Nanobody substitutions against a PqqD family protein

The target is a PqqD family protein from the TACK group of archaea, and the sequence shown may be one domain of it. Its binding site consists mostly of strands, with an acidic loop and part of a helix alongside. All structures and outcomes here are computed predictions, and none has been checked by experiment.

Target sequence: MESGEVPGPRWNEVYRKKGVEVGVDKGDFIIAVDEERAYALAPAVYYVWSMCDGETSIGKIVENIAQNIEEEIDINTLYNAVVDIIDKLVEVSLLEKVS

Starting nanobody: QVQLVESGGGLVQAGGSLRLSCAASGRIRDNLLMAWFRRAPGKEREFVAAIIASNGGTYYTDSVKGRFTISRDHAKNTVSLQMNSLRPEDTAVYYCAAIRIGGIDGEPASSWGQGTRVTVSA

Modelled complex:
């Protein structure tokens, strides 16, 4: 990756988590949102959601995950995975875009 | 889907206790989150307590921790909210809800009772 390039155009976007953590079941994190819905988030999805504090960019999330993986990972693949997770979480109102 | 009917609301002095009950018309299946919400006058509805049907795990909003206890009676097919050390700010209509816990690709589903009024006098 050339100097100054990022994996994609949403690298600097920031999201804020919504919902209430209500427990854990079968290894998944249970989050209730909008009084009408509850979702079981697998640990990787929960990690992304929990990092969305209204100040942490997608890029920072990707970098943090990459630092914690023992294996070398393609940063573009990880970026796309995080974006997909974020889009799904927005669709179900567990995240909202800040910027 | 599960139909829910709340009971046990009423008028009580501050420091007192009430027990709310939520009767379910159908089996409370393992994929449900059973919860109590409340709506105080002039405010938005807020989460109070929940119990995960599959494992009995409970969660409480901070303002009720140590005072309220959610529990489930499998034989009676009910969910209860024991409310102790009541305060005037606990005054609200309390709603029981059955919320399907799903994957993020699943369709949302919830069932709600009609509510039971709790008034806590100073």

Residues are numbered sequentially along each chain, without an antibody numbering scheme. In the starting design, the binder's CDR2 hydrogen-bonds to target Val24 and Asp25, while its CDR3 pairs backbone to backbone with target Ala38 and Ala40 and reaches the helix at Lys88. The binder's framework meets target Val22 and Glu35. Each design is made from the running best, initially this nanobody.

1. R100I+G102M+A109H yields a binder predicted to grip the target far more firmly than the start, and it becomes the running best. Met102 keeps glycine's backbone hydrogen bonds to target Ala38 and Ala40 and adds side-chain packing against target Arg37 and Tyr39. Binder positions 100 and 109 remain peripheral, while framework Phe47 gains contact with target Ala32. The added packing plausibly helps, though the three substitutions cannot be separated.

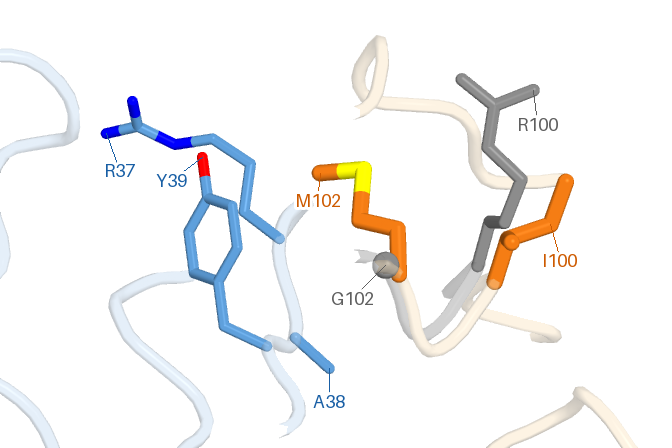
G102M and R100I beside target Arg37, Ala38 and Tyr39, with old side chains in gray, new ones in orange and target residues in blue. These views use one predicted model apiece and draw its polar contacts as dashes; the text follows the consensus of the predictions, so the two can differ.

2. Binding is modelled for G57Y+S110A, which neither helps nor hurts appreciably. Tyr57 reaches target Gly23, where glycine had no steady contact, and Ala110 rests against target Glu36, which serine only brushes in the running best. The extra contact brings no clear advantage, so neither substitution is carried forward from this design.

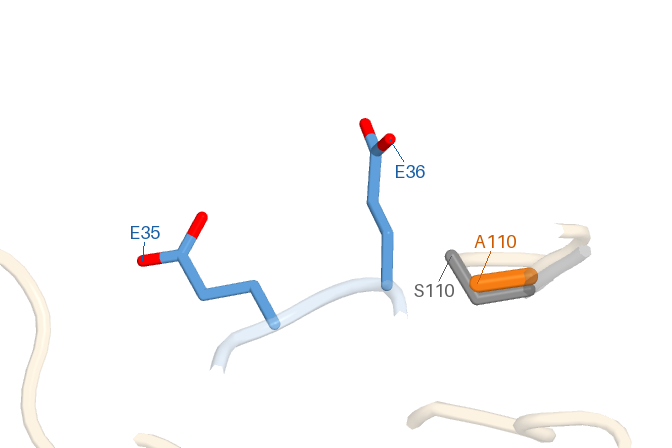
S110A beside target Glu35 and Glu36.

3. N55R+G103N is a predicted loss for binding. The binder's Asn55 hydrogen-bonds to target Asp25 and the backbone of Val24, whereas arginine merely lies against Asp25, forming no salt bridge despite its opposite charge. Asn103, like glycine, hardly meets the target. Losing the short amide's hydrogen bonds is the likelier cause.

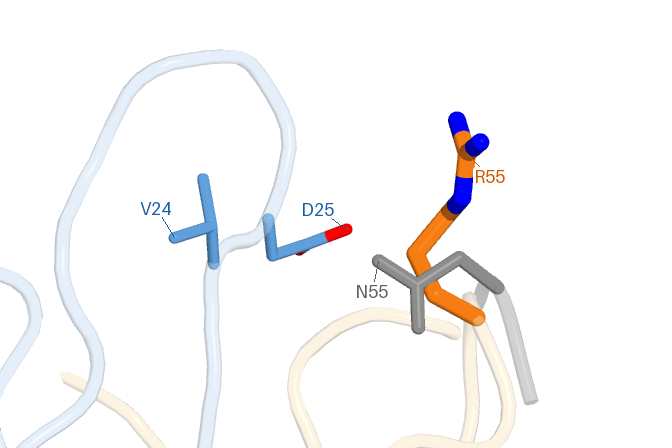
N55R beside target Val24 and Asp25.

4. I101L+G103A+S110G yields a binder expected to grip far less firmly than the running best. Ile101 normally sits against target Ile30 and Ala40, while Gly103 and Ser110 make only glancing contact. The variant cannot be placed reliably, so its contacts are unknown. Altered branching at 101 or changed flexibility in CDR3 could be responsible.

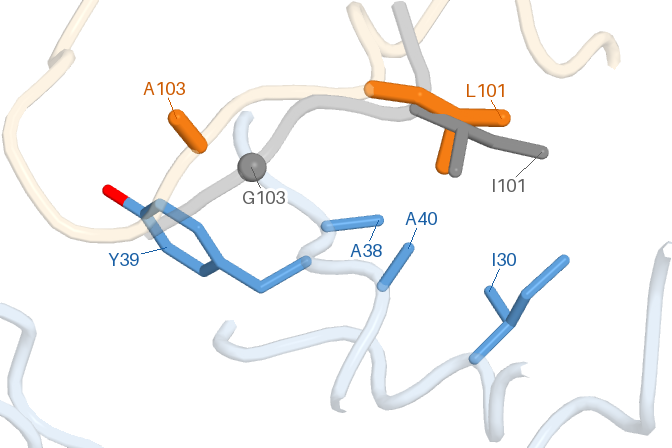
I101L and G103A near target Ile30, Ala38, Tyr39 and Ala40.

5. Binding is modelled for Y59L+I101V+S110I, which hurts it greatly. The substitutions remove the aromatic ring covering target Val20 and Val22, shorten the side chain against target Ile30 and Ala40, and add bulk near target Glu36. No dependable pose emerges, so poorer filling of the two hydrophobic patches is only an inference.

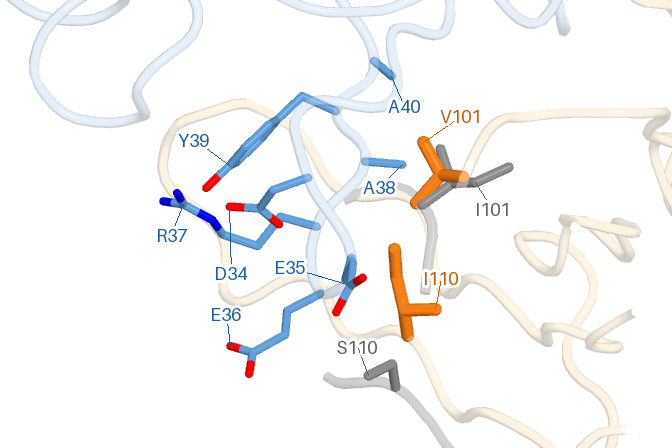
I101V and S110I along the target stretch from Asp34 to Ala40.

6. P108A+H109V is a large predicted loss for binding. In the running best, Pro108 leans on target Arg37 and His109 only grazes target Glu36. The variant's placement is uncertain. Because proline restricts the backbone, alanine may cost both a contact and some of CDR3's shape, although valine could also contribute.

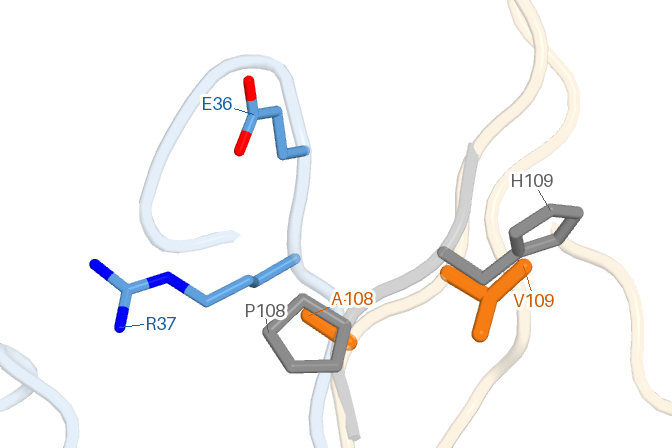
P108A and H109V beside target Glu36 and Arg37.

7. I101V+M102L+G103M yields a binder whose computed grip is far weaker than that of the running best. Val101 still meets target Ile30 and Ala40 and adds Tyr39. Leu102 keeps the backbone hydrogen bonds and target Tyr39 but loses Arg37, Met103 makes little contact, and binder Phe47 leaves target Ala32. These modest shifts do not readily explain so large a drop.

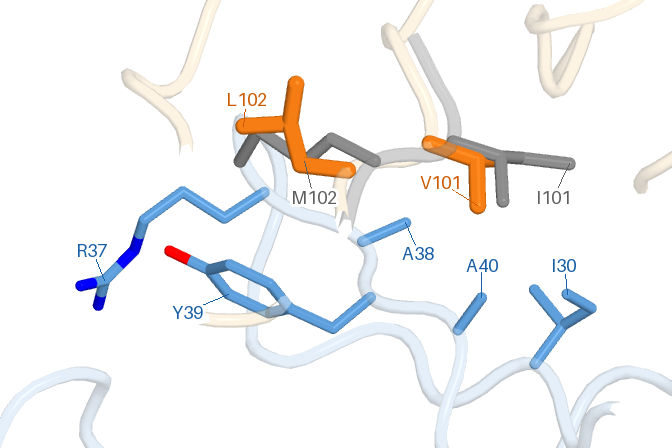
M102L and I101V near target Ile30 and Arg37 to Ala40.

8. Binding is modelled for M102S+I104P, which leaves it about the same, and the running best stands. Ser102 gives up packing against target Arg37 and Tyr39 but preserves the backbone hydrogen bonds, which need no particular side chain. Pro104 keeps isoleucine's contact with target Lys88 and exchanges Tyr39 for Leu41. Both substitutions may be tolerated here, or their effects may cancel.

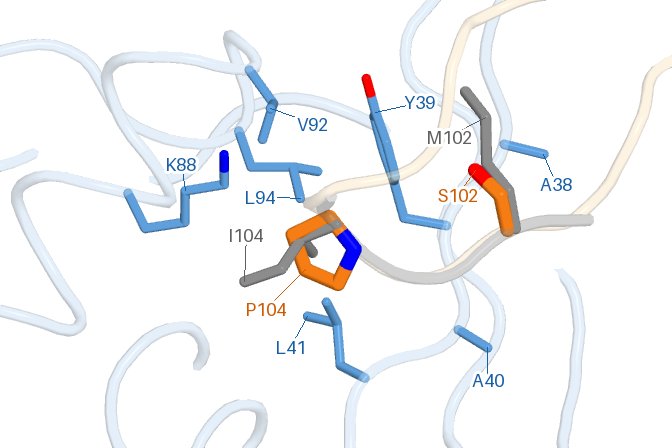
I104P and M102S near target Ala38 to Leu41, Lys88 and Val92.

9. I101F+G103I is a large loss for predicted binding, and the variant has no well-defined position on the target. Phenylalanine puts a broad ring where isoleucine fits against target Ile30 and Ala40, while Ile103 replaces a flexible glycine with a branched residue. Crowding or backbone strain could disturb the pairing made by binder residue 102 between them.

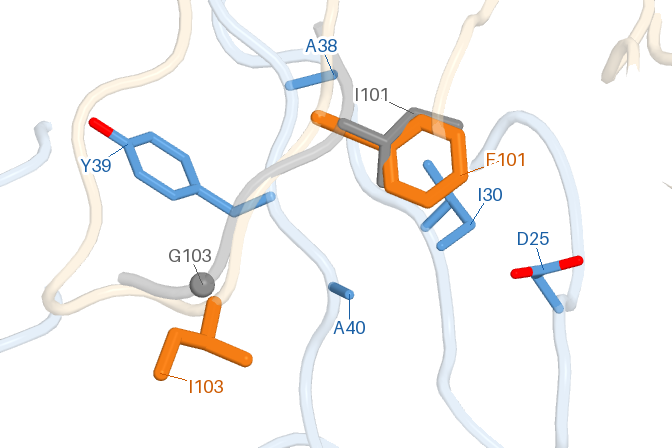
I101F and G103I near target Asp25, Ile30 and Ala38 to Ala40.

10. N55T+M102V yields a binder predicted to hold the target less firmly than the running best. Thr55 touches target Asp25 but makes neither of asparagine's hydrogen bonds. Val102 retains the backbone pairing and target Tyr39 while losing Arg37, and binder Phe47 loses target Ala32. The resemblance to design 3 points toward position 55, where threonine's hydroxyl may lack the amide's reach.

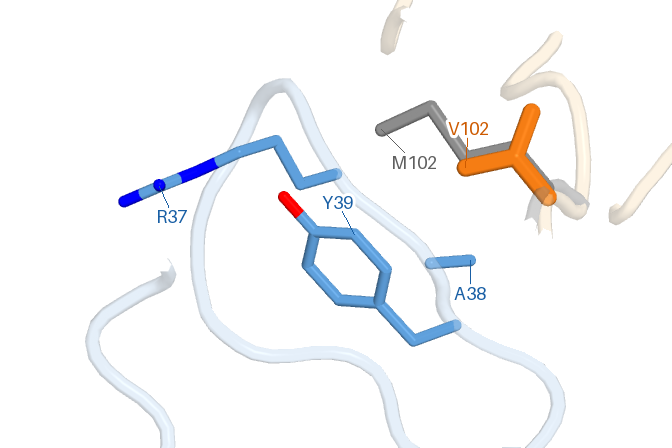
M102V beside target Arg37, Ala38 and Tyr39.

11. Binding is computed for I52M+S54N, which hurts it severely. The binder's Ile52 lies across target Gly23, Asp25 and Ile30, and its Ser54 hydrogen-bonds to that same aspartate. No trustworthy arrangement is found for the variant. Both replacements are longer, which suggests that CDR2 has little spare room here, though either could account for the result.

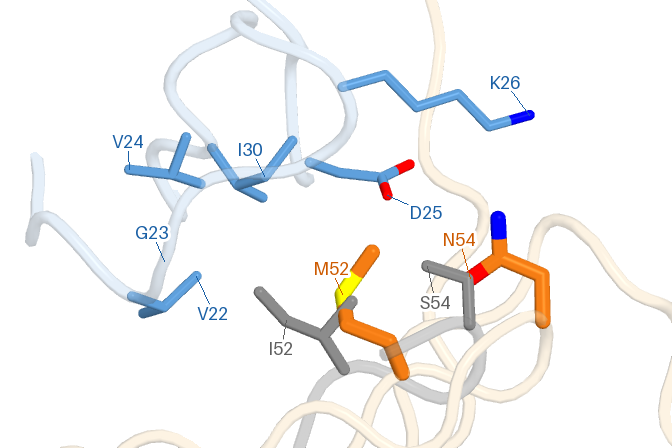
I52M and S54N near target Val22 to Lys26 and Ile30.

12. I99L+I101L is a large predicted loss for binding. Leu99 keeps contact with target Arg37 and Ala38 and adds Glu36, while Leu101 keeps target Ile30 but loses Ala40. Leucine matches isoleucine in size and is similarly hydrophobic, so shape probably matters at one or both positions. Isoleucine branches next to the backbone, a feature that suits extended strands.

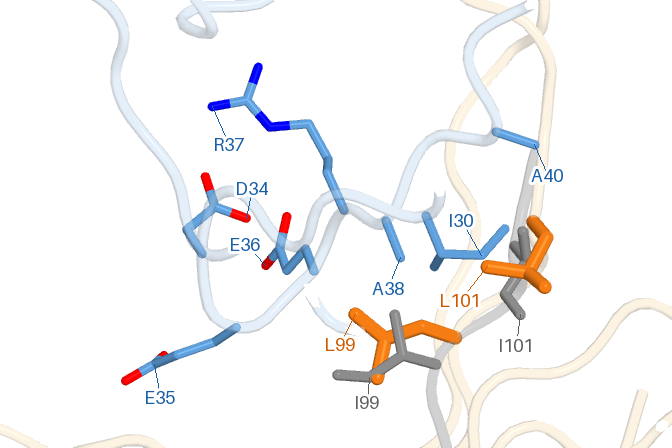
I99L and I101L near target Ile30, Glu36, Arg37, Ala38 and Ala40.

13. N55T+I104P yields a binder expected to grip far less firmly than the running best. It removes the amide that bonds to target Val24 and Asp25 and puts a rigid proline where isoleucine meets target Tyr39 and Lys88. The new contacts cannot be assigned with confidence. Each substitution fares better with another partner, in designs 8 and 10, so disturbing both loops this way may compound the cost.

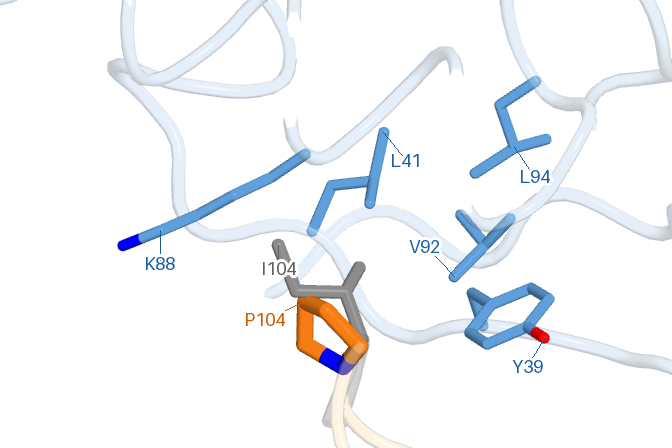
I104P near target Tyr39, Leu41, Lys88, Val92 and Leu94.

14. Binding is modelled for Y59N+I104Y, which weakens it greatly. Small, polar asparagine is a poor chemical match for target Val20 and Val22, which the binder's Tyr59 covers. Tyr104 may also be too bulky for the space by target Tyr39 and Lys88. Without a reliable pose, both explanations remain tentative.

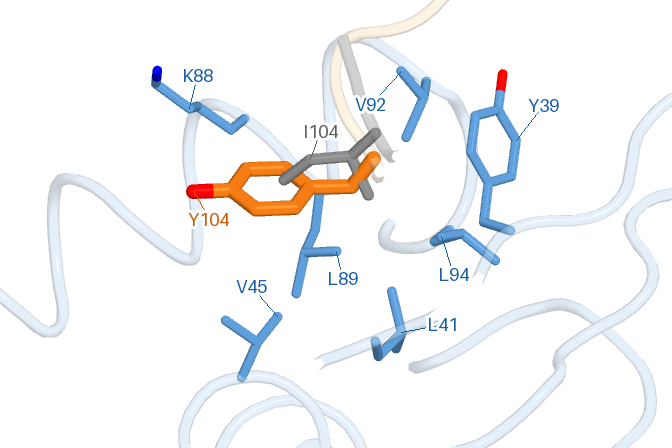
I104Y near target Tyr39, Leu41, Lys88, Leu89 and Val92.

15. I101F+M102L is a large loss for computed binding. Phe101 keeps target Ile30 and spreads onto Asp25, Ala38 and Tyr39 but leaves Ala40, while Leu102 retains only the backbone hydrogen bonds. Binder Asp30 gains a salt bridge to target Lys26 and binder Ile104 reaches target Leu89, yet Asn55 loses its hydrogen bond to target Asp25. The ring may be intruding on CDR2's polar contacts, at a cost the additions do not repay.

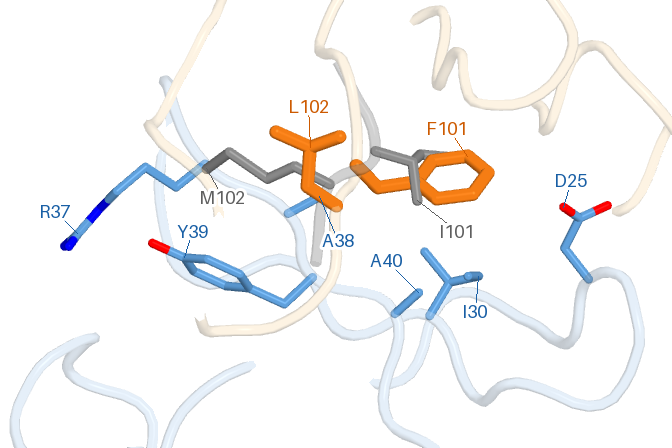
I101F and M102L near target Asp25, Ile30 and Arg37 to Ala40.

16. N55L+Y59R+I101T yields a binder with a far weaker predicted grip than the running best. Leucine cannot supply Asn55's side-chain hydrogen bonds, arginine brings charge to target Val20 and Val22, and threonine brings a hydroxyl to target Ile30 and Ala40. Each looks like a polarity mismatch, but the complex is too uncertain to show which matters.

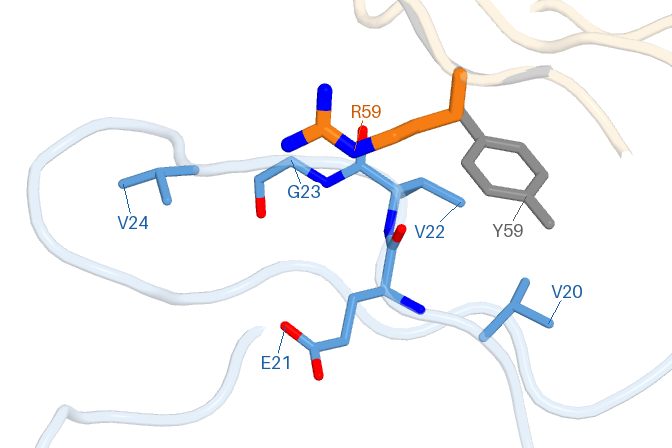
Y59R near target Val20 to Val24, with the variant laid onto the earlier design's pose.

17. Binding is modelled for G103M+P108W, which hurts it greatly. Met103 lies against target Asp28, Ala40 and Ala42, where glycine made little contact, and Trp108 meets target Leu78 instead of proline's partner, Arg37. Binder Met102 also loses target Arg37, while binder Phe37, Ile99 and Ile101 pick up contacts. The bulkier side chains appear to push the interface into a less favorable arrangement.

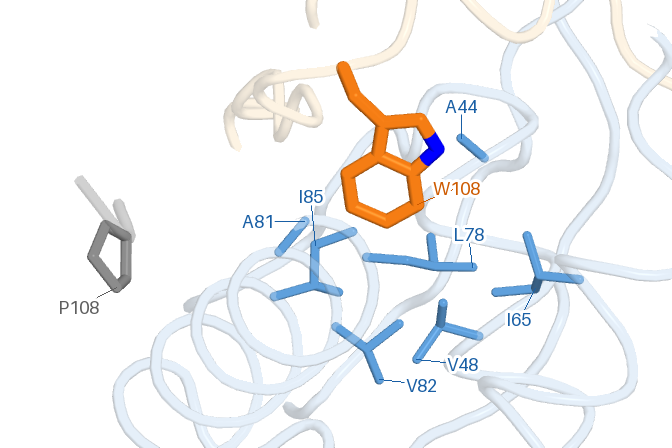
P108W near target Leu78, Ala81, Val82 and Ile85, with the old binder laid onto the new pose.

18. M102V+S110A is a predicted gain for binding, and both substitutions enter the running best. Val102 loses methionine's contact with target Arg37 but keeps Tyr39 and the backbone bonds to Ala38 and Ala40. Ala110 settles against target Glu36, which serine only skims. Valine's preference for strands and alanine's closer fit may both help, although neither brings a gain with its partner in design 2 or 10.

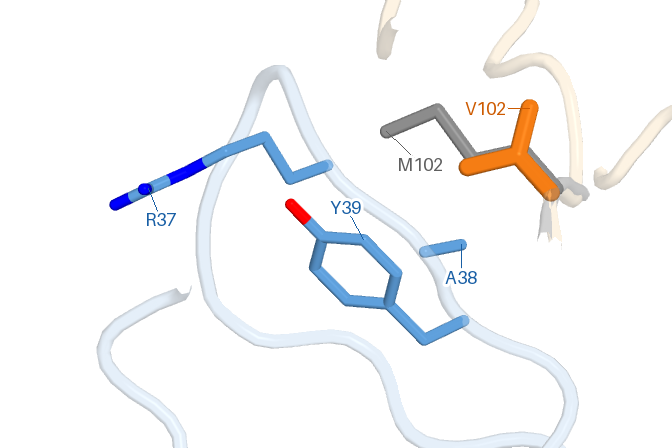
M102V beside target Arg37, Ala38 and Tyr39.

19. I100R+H109S yields a binder predicted to grip more firmly than the running best, which it replaces. The restored Arg100 scarcely touches target Ala38, and Ser109 scarcely touches target Glu36, just like their predecessors. Elsewhere, binder Phe37 gains target Asp34 and binder Ile99 gains target Glu35. Contacts at the substituted positions do not explain the gain, which may come from a small shift toward the acidic loop.

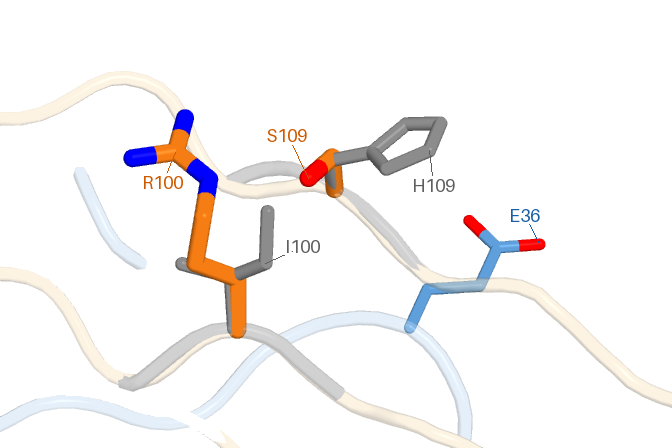
I100R and H109S with target Glu36.

Design 19 is the best overall, with far stronger predicted binding than the start and a confidently modelled interface. It differs from the start by G102V+A109S+S110A.

Final nanobody: QVQLVESGGGLVQAGGSLRLSCAASGRIRDNLLMAWFRRAPGKEREFVAAIIASNGGTYYTDSVKGRFTISRDHAKNTVSLQMNSLRPEDTAVYYCAAIRIVGIDGEPSASWGQGTRVTVSA

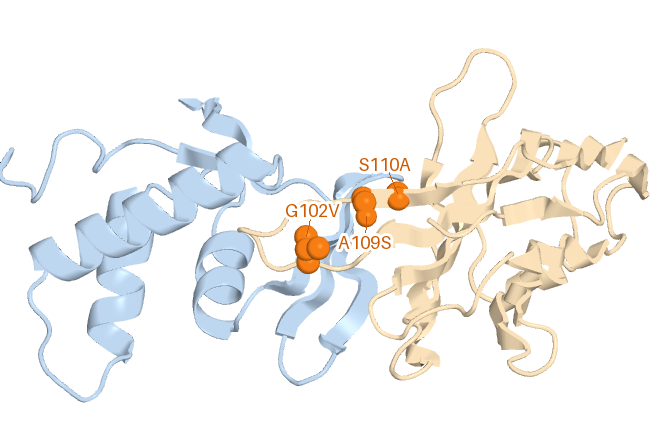
The whole final complex, with the target in pale blue, the binder in pale orange and side chains that differ from the start as orange spheres.

The predictions favor a CDR3 that pairs with the target strand at Ala38 and Ala40 through the backbone of binder residue 102. Several side chains preserve that pairing, and the best design uses valine, resting on target Tyr39. Around it, the favored binder residues are Ile99 against target Arg37 and Ala38, Ile101 against target Ile30 and Ala40, glycine at 103, Pro108 against target Arg37, and a small alanine at 110 against target Glu36. Binder Ile104 spans target Tyr39 and Lys88, with proline tolerated in only one of two combinations.

Outside CDR3, the predictions favor short hydrogen-bonding side chains, Ser54 and Asn55, at target Asp25, with binder Ile52 packed alongside. The binder's aromatic Phe47 and Tyr59 cover target Val20 and Val22, and its Arg45, never varied, forms a salt bridge with target Glu35.

Because the substitutions come in groups, individual preferences are inferred. Still, every design that replaces binder Asn55, Tyr59, Ile101, Gly103 or Pro108 has weaker predicted binding, even with close relatives of isoleucine at 101. The predictions favor keeping these residues, preserving the hydrogen bonds to target Asp25, and avoiding extra bulk at binder positions 101, 103 and 108, even where it adds contacts.